User: The target is a DUF3168 domain-containing protein from Bacillaceae: MSALIEIQQALLQACRADGDLMVKVSGVFDHTPIDSSLPYIVIGEATETPLNTFEQQSLEVQSTIRIYSGEQGYSEAYDILQSLTNGLRHIDLPMQHFELVSLDYQSGAAVVEDATEEADNRQVQAIYRMIVQRV
The starting design is a 72-residue minibinder: SLEEMRKEMEEEMEKILEEALEKGMSERETANVAFRRFREKGFDLENEEIMAIAREVTREGLKELEELRAAQ

Predicted starting complex, target first:
Amino acid sequence: MSALIEIQQALLQACRADGDLMVKVSGVFDHTPIDSSLPYIVIGEATETPLNTFEQQSLEVQSTIRIYSGEQGYSEAYDILQSLTNGLRHIDLPMQHFELVSLDYQSGAAVVEDATEEADNRQVQAIYRMIVQRV
Amino acid sequence: SLEEMRKEMEEEMEKILEEALEKGMSERETANVAFRRFREKGFDLENEEIMAIAREVTREGLKELEELRAAQ
């Protein structure tokens, strides 16, 4: 019924398989790591919405992936964003009960919550919109 | 052992660097080829310790590639 757990695991595996991405980060996690070196990536929260039918054949999922960087500016985080998006652009996310119909980069934005005390840490939020179909 | 795995990955990386220089492969292409070949050789990149070695060997290889190209 829900695709969220399979999508999360598939995204984690796809990122970890991406050599271009993995050489730029210390790791990719499905949780906030306790003691990991910057930069790193967290596969974050997602929303799932059935597409407008009585038969649940398709789901729209928006996944948030967060990039954390320790640089003074955003160059490192934006470079990681580019590698992340490139690696996902033409990917086929292997899942057990779902098939990926489309994956689109929806947005990327710096998260500016408190610039006064955490100016040395940068966060970029990337949102990817997926359509999956039950198989 | 992990040390034996590292040596095997380093040997494969050397072959990949030769190909990268010959074919003019980008750093992106080279890194992706490295991970594909490590998997083809049977290294379990789902294992965190093995993955850490693969990342490190690949990073070192990409630095070497850059240095070799700058010397041209």
């Amino acid at each position: 019924m829900s695709a969220l757990i399979e999508i999360q695991q598939a995204l984690l595996q796809a990122c970890r398989a991406d050599g271009d991405l993995m050489v730029k980060v210390s790791g990719v996690f499905d949780h906030t790591p306790i003691d990991s070196s910057l930069p790193y990536i967290v596969i974050g929260e997602a929303t799932e919405t059935p597409l407008n039918t009585f038969e649940q054949q398709s789901l729209e999922v928006q996944s948030t992936i967060r990039i954390y960087s320790g640089e003074q500016g955003y160059s490192e985080a934006y470079d990681i964003l580019q590698s992340l998006t490139n690696g996902l652009r033409h990917i086929d996310l292997p899942m057990q009960h779902f098939e990926l119909v489309s994956l689109d980069y929806q947005s990327g934005a710096a998260v500016v919550e408190d610039a006064t005390e955490e100016a040395d840490n940068r966060q970029v939020q990337a949102i990817y919109r997926m359509i999956v179909q039950r198989v | 052992s992990l040390e034996e795995m590292r040596k095997e990955m380093e040997e494969e990386m050397e072959k990949i660097l030769e190909e990268a220089l010959e074919k003019g492969m980008s750093e992106r292409e080279t890194a992706n080829v490295a991970f594909r070949r490590f998997r083809e050789k049977g290294f379990d990149l789902e294992n965190e310790e093995i993955m850490a070695i693969a990342r490190e060997v690949t990073r070192e290889g990409l630095k070497e590639l850059e240095e070799l190209r700058a010397a041209q």
How does it sit on the target?

Model: It binds through its second and third helices in the model. From helix 2, Arg28 forms a salt bridge with target Asp20 and touches Asn86, while Asn32 hydrogen-bonds to the backbone of target Gly19 and Asp20. Ala31 rests on target Gly19, Phe35 on Gly19 and Met22, and Arg39 on Ala17.

From helix 3, Met51 and Arg55 meet target Met22, with Arg55 also reaching Ser26. Thr58 and Arg59 lie against target Val23, and Arg59 hydrogen-bonds to its backbone. All structures and binding changes here are computed, not measured.

User: What does p.Glu46Ser do in the binder's loop?

Model: It is predicted to be deleterious. Glu46 has no persistent target contact, yet the serine candidate cannot be placed reliably on the target, a loss the contacts don't explain. The starting design remains the baseline, the best so far, on which each swap is made.

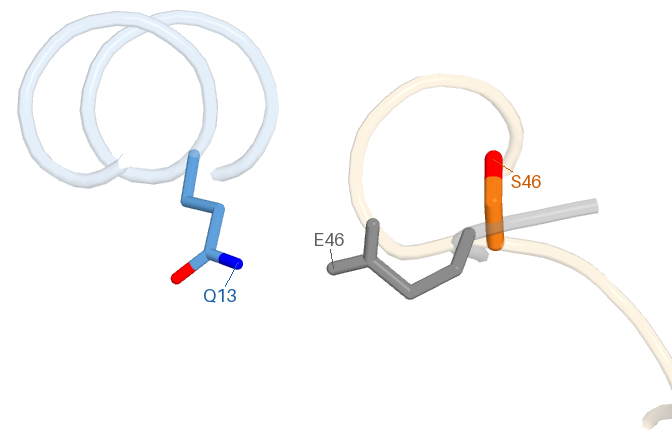
The p.Glu46Ser swap is overlaid on the baseline pose, with the old side chain gray, the new one orange and target Gln13 blue. Throughout, dashed lines are the polar contacts of just the one model drawn; the text goes by what most predictions agree on, which may be fewer bonds.

User: And p.Arg28Leu, in helix 2?

Model: This swap is predicted to be deleterious and is dropped. Arginine pairs with target Asp20 and touches Asn86, whereas leucine leaves the binding mode uncertain. A hydrophobic side chain probably suits this polar patch poorly.

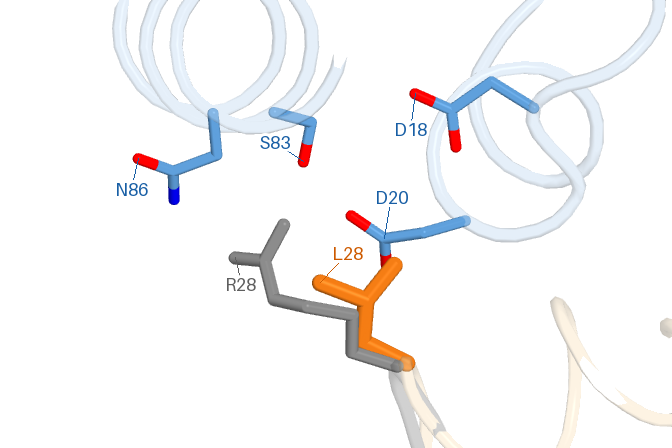
The p.Arg28Leu swap is overlaid on the baseline pose near target Asp18, Asp20, Ser83 and Asn86.

User: What about p.Glu48Tyr, in helix 3?

Model: It too is predicted to be deleterious, so glutamate stays. Glu48 holds no lasting target contact in this baseline, which leaves it unclear why the tyrosine candidate has no dependable placement.

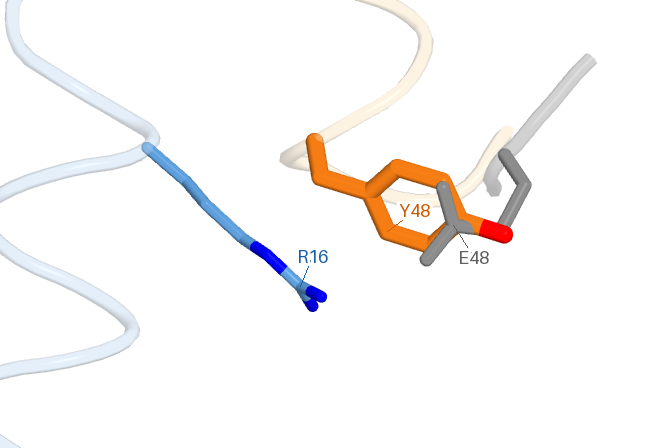
The p.Glu48Tyr swap is overlaid on the baseline pose beside target Arg16.

User: How does p.Glu56Asp fare?

Model: The prediction is neutral, and the baseline stands. Neither acid engages the target consistently from this helix 3 position, so the shortening plausibly matters little.

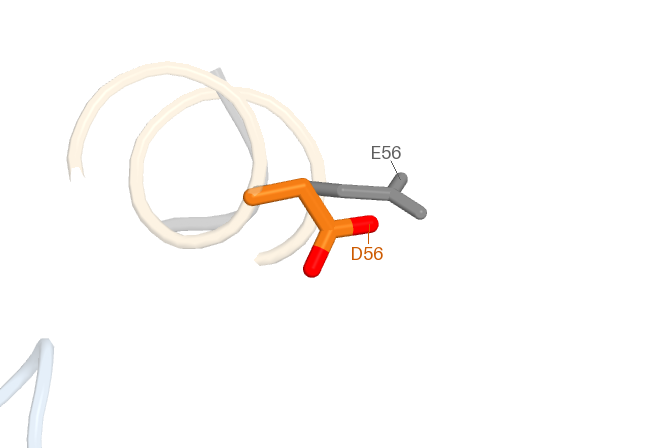
The p.Glu56Asp swap is shown with no target residue close enough to draw.

User: What happens with p.Leu45Tyr?

Model: It is predicted to be beneficial and becomes the baseline. Leucine in this loop has no regular partner on the target, but tyrosine lies against Ala17. Binder Phe35 also gains contact with Ala17, and Glu46 with target Gln13. The larger ring may help bring the loop into the interface.

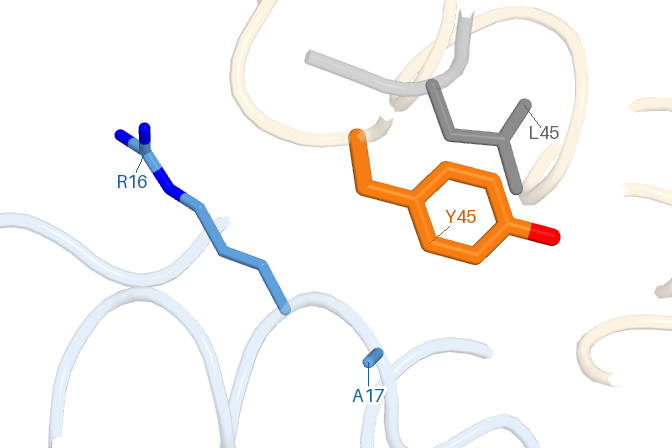
The p.Leu45Tyr swap appears with target Arg16 and Ala17.

User: What does p.Glu46Ser do with Tyr45 in place?

Model: Here it is predicted to be strongly deleterious, and it is discarded. Glu46 now touches and hydrogen-bonds to target Gln13, while the serine candidate finds no convincing fit. Serine may be too short to reach that partner, which could explain why it costs more on this baseline.

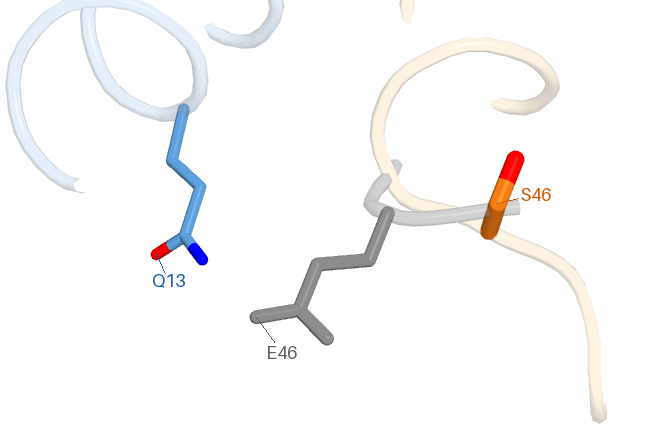
The p.Glu46Ser swap is overlaid on the baseline pose near target Gln13.

User: And p.Val33Leu?

Model: That candidate is predicted to be neutral, so valine remains. Neither side chain keeps in contact with the target from this spot on helix 2.

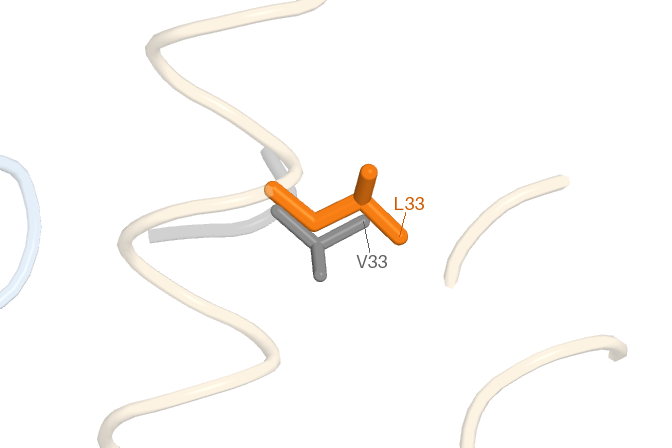
The p.Val33Leu swap appears with no target residue in drawing range.

User: What comes of p.Phe43Met, in the loop?

Model: It is predicted to be beneficial, and Met43 joins Tyr45 in the baseline. Neither residue at position 43 makes a sustained target contact, and binder Glu46 loses its packing against target Gln13, so the contacts don't account for the gain. Flexible methionine might let the loop settle differently.

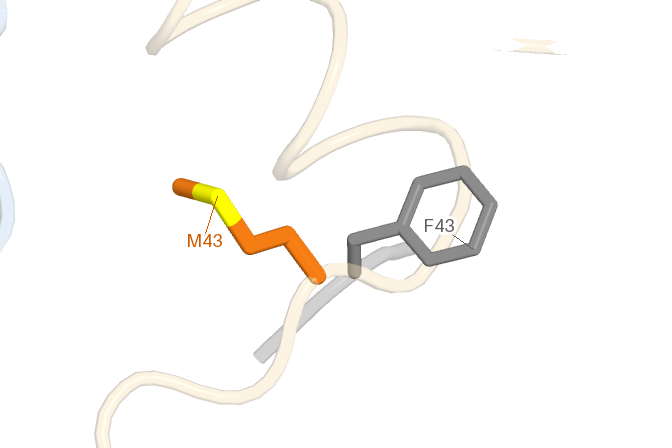
The p.Phe43Met swap is shown without target residues, none being close enough.

User: How about p.Arg28Lys?

Model: Lysine is predicted to be neutral and is not carried forward. It still touches target Asp20, though without arginine's salt bridge. Elsewhere, binder Tyr45 gains a backbone hydrogen bond with target Arg16, and Arg55 bonds to the backbone of target Val25. Given the leucine result, a long, positive side chain may matter more than the salt bridge itself.

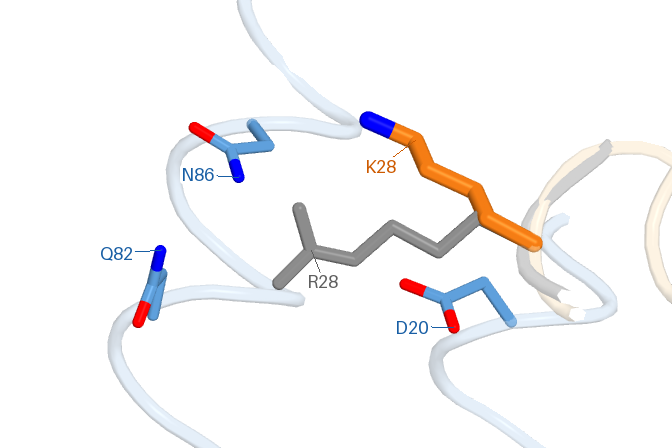
The p.Arg28Lys swap is drawn with target Asp20, Gln82 and Asn86.

User: What does p.Arg59Ile do?

Model: This swap is predicted to be beneficial and enters the baseline. Isoleucine gives up arginine's hydrogen bond to the backbone of target Val23 but still rests against that valine, probably a good match for a branched hydrocarbon. One turn away on helix 3, Arg55 trades its hydrogen bond to the target backbone at Ser26 for bonds at Met22 and Val25, which may also contribute.

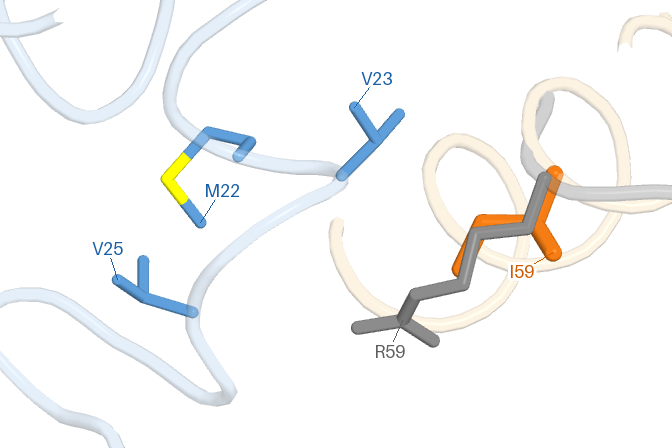
The p.Arg59Ile swap appears with target Met22, Val23 and Val25.

User: And p.Ala31Ile?

Model: It is predicted to be strongly deleterious, so alanine stays. Ala31 sits against target Gly19, and with isoleucine no trustworthy complex emerges. Glycine lets helix 2 approach closely, and extra bulk probably blocks that approach.

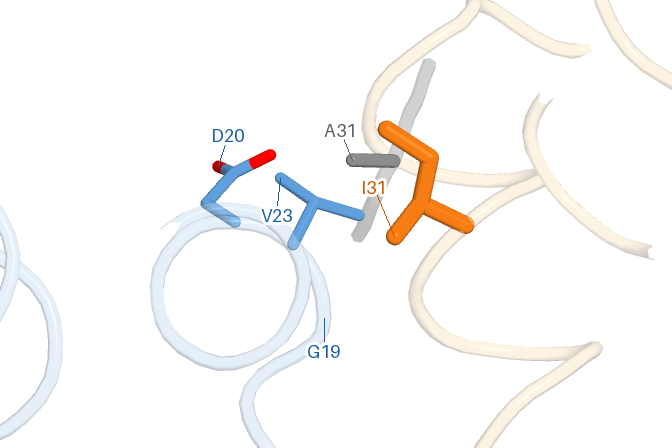
The p.Ala31Ile swap is shown with target Gly19, Asp20 and Val23.

User: How does p.Glu46Asn compare with the baseline?

Model: It comes out neutral in the prediction, and Glu46 is retained. In this baseline glutamate both touches and hydrogen-bonds to target Gln13. Asparagine keeps just the bond, while binder Arg55 gains contact with target Ser26. A polar group reaching further than serine's seems sufficient, even without charge.

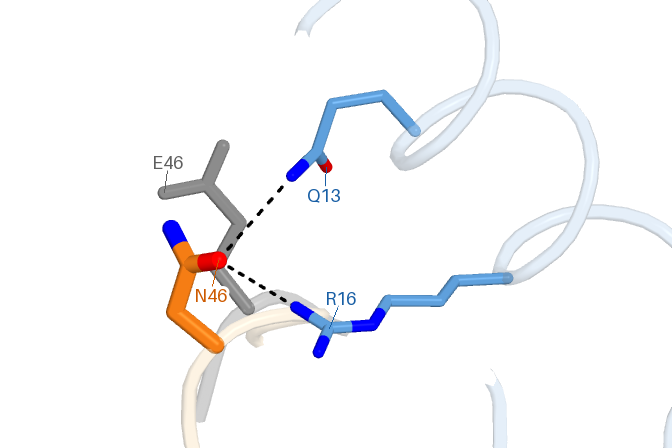
The p.Glu46Asn swap is drawn beside target Gln13 and Arg16.

User: What about p.Arg55Leu?

Model: The swap is predicted to be strongly deleterious and is left behind. Arg55 leans on target Met22 and hydrogen-bonds to the backbone of Met22 and Val25, whereas the leucine candidate has no well-defined position on the target. Leucine's side chain cannot donate those bonds, a likely reason for the loss.

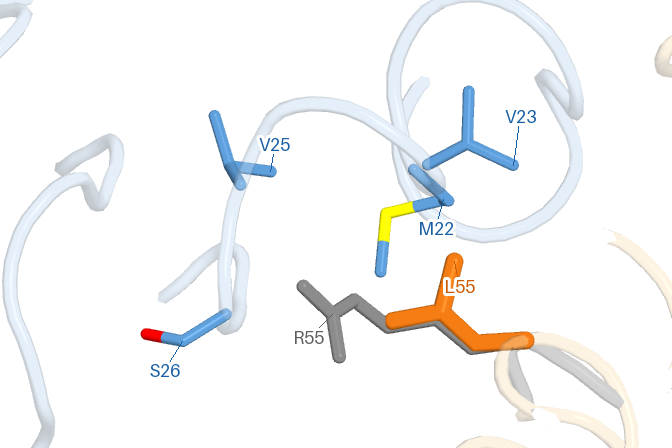
The p.Arg55Leu swap is overlaid on the baseline pose with target Met22, Val23, Val25 and Ser26.

User: What happens with p.Met51Leu?

Model: Leucine here is predicted to be beneficial, giving a new baseline. Both side chains lie against target Arg16 and Met22, so no new partner explains the gain. Being less flexible, leucine may fill the same space on helix 3 more favorably.

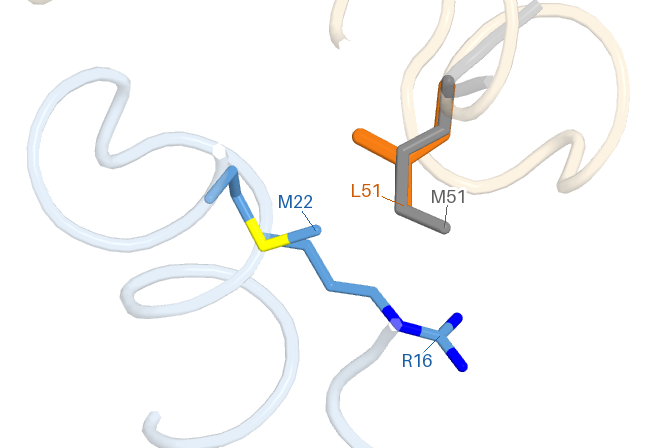
The p.Met51Leu swap appears with target Arg16 and Met22.

User: And p.Ile59Phe?

Model: It is predicted to be deleterious, so Ile59 stays. Isoleucine nestles against target Val23, but phenylalanine only grazes it. A salt bridge that binder Glu48 makes with target Arg16 in the baseline also disappears. Shape appears to count here, beyond hydrophobicity alone.

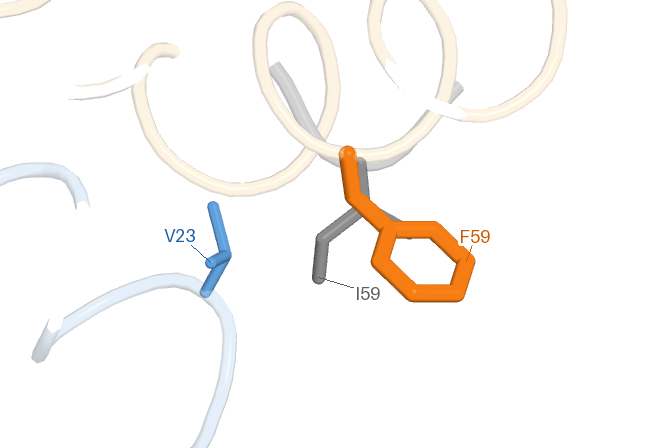
The p.Ile59Phe swap is shown beside target Val23.

User: How does p.Ala31Met fare?

Model: This candidate is predicted to be strongly deleterious, and the baseline holds. Alanine now touches target Gly19 and Val23, while methionine leaves the docking unresolved. Since branched isoleucine and flexible methionine both fare badly, size is the likely problem.

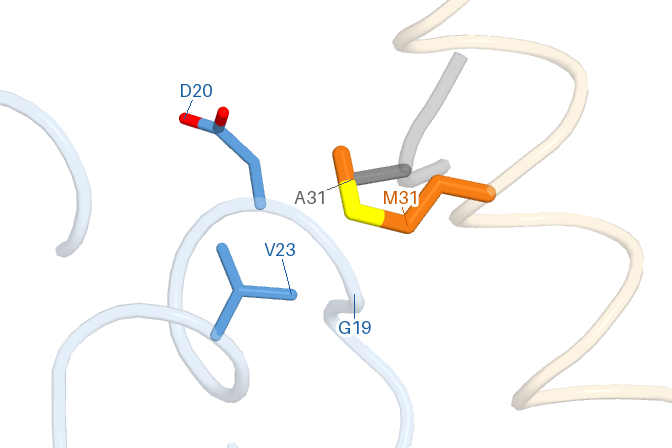
The p.Ala31Met swap is drawn with target Gly19, Asp20 and Val23.

User: Which design is best overall?

Model: The one carrying p.Phe43Met + p.Leu45Tyr + p.Met51Leu + p.Arg59Ile. Together these swaps are predicted to be strongly beneficial relative to the start, and the interface is modelled with confidence.

Its sequence is: SLEEMRKEMEEEMEKILEEALEKGMSERETANVAFRRFREKGMDYENEEILAIAREVTIEGLKELEELRAAQ

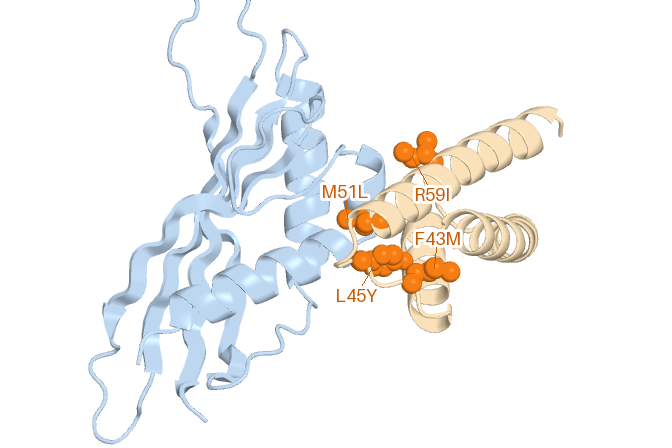
The whole final complex shows the target in pale blue and the binder in pale orange, with side chains that differ from the start as orange spheres.

User: What does this target want from a binder?

Model: The predictions favor close coverage of the target's helical surface at Ala17, Gly19, Met22 and Val23. On binder helix 2, that means a tiny Ala31 against Gly19 and a long, positive residue at 28 near target Asp20. In the final model, though, Arg28 lacks its salt bridge and lies near the like charge of target Arg89. Binder Asn32 supplies hydrogen bonds to the target backbone and Phe35 an aromatic surface, but neither is tested by a swap.

On helix 3, they favor branched aliphatic residues, with Leu51 against target Arg16 and Met22, and Ile59 joining the untested Thr58 and Leu62 around target Val23. They also favor keeping Arg55 to bond with the target backbone and Glu48 to pair with target Arg16. In the loop, they favor Tyr45 against target Ala17, glutamate or asparagine at 46 for target Gln13, and Met43, whose benefit seems indirect.

The changes to avoid, by these predictions, are bulk at 31, leucine at 28 or 55, serine at 46, tyrosine at 48 and phenylalanine at 59.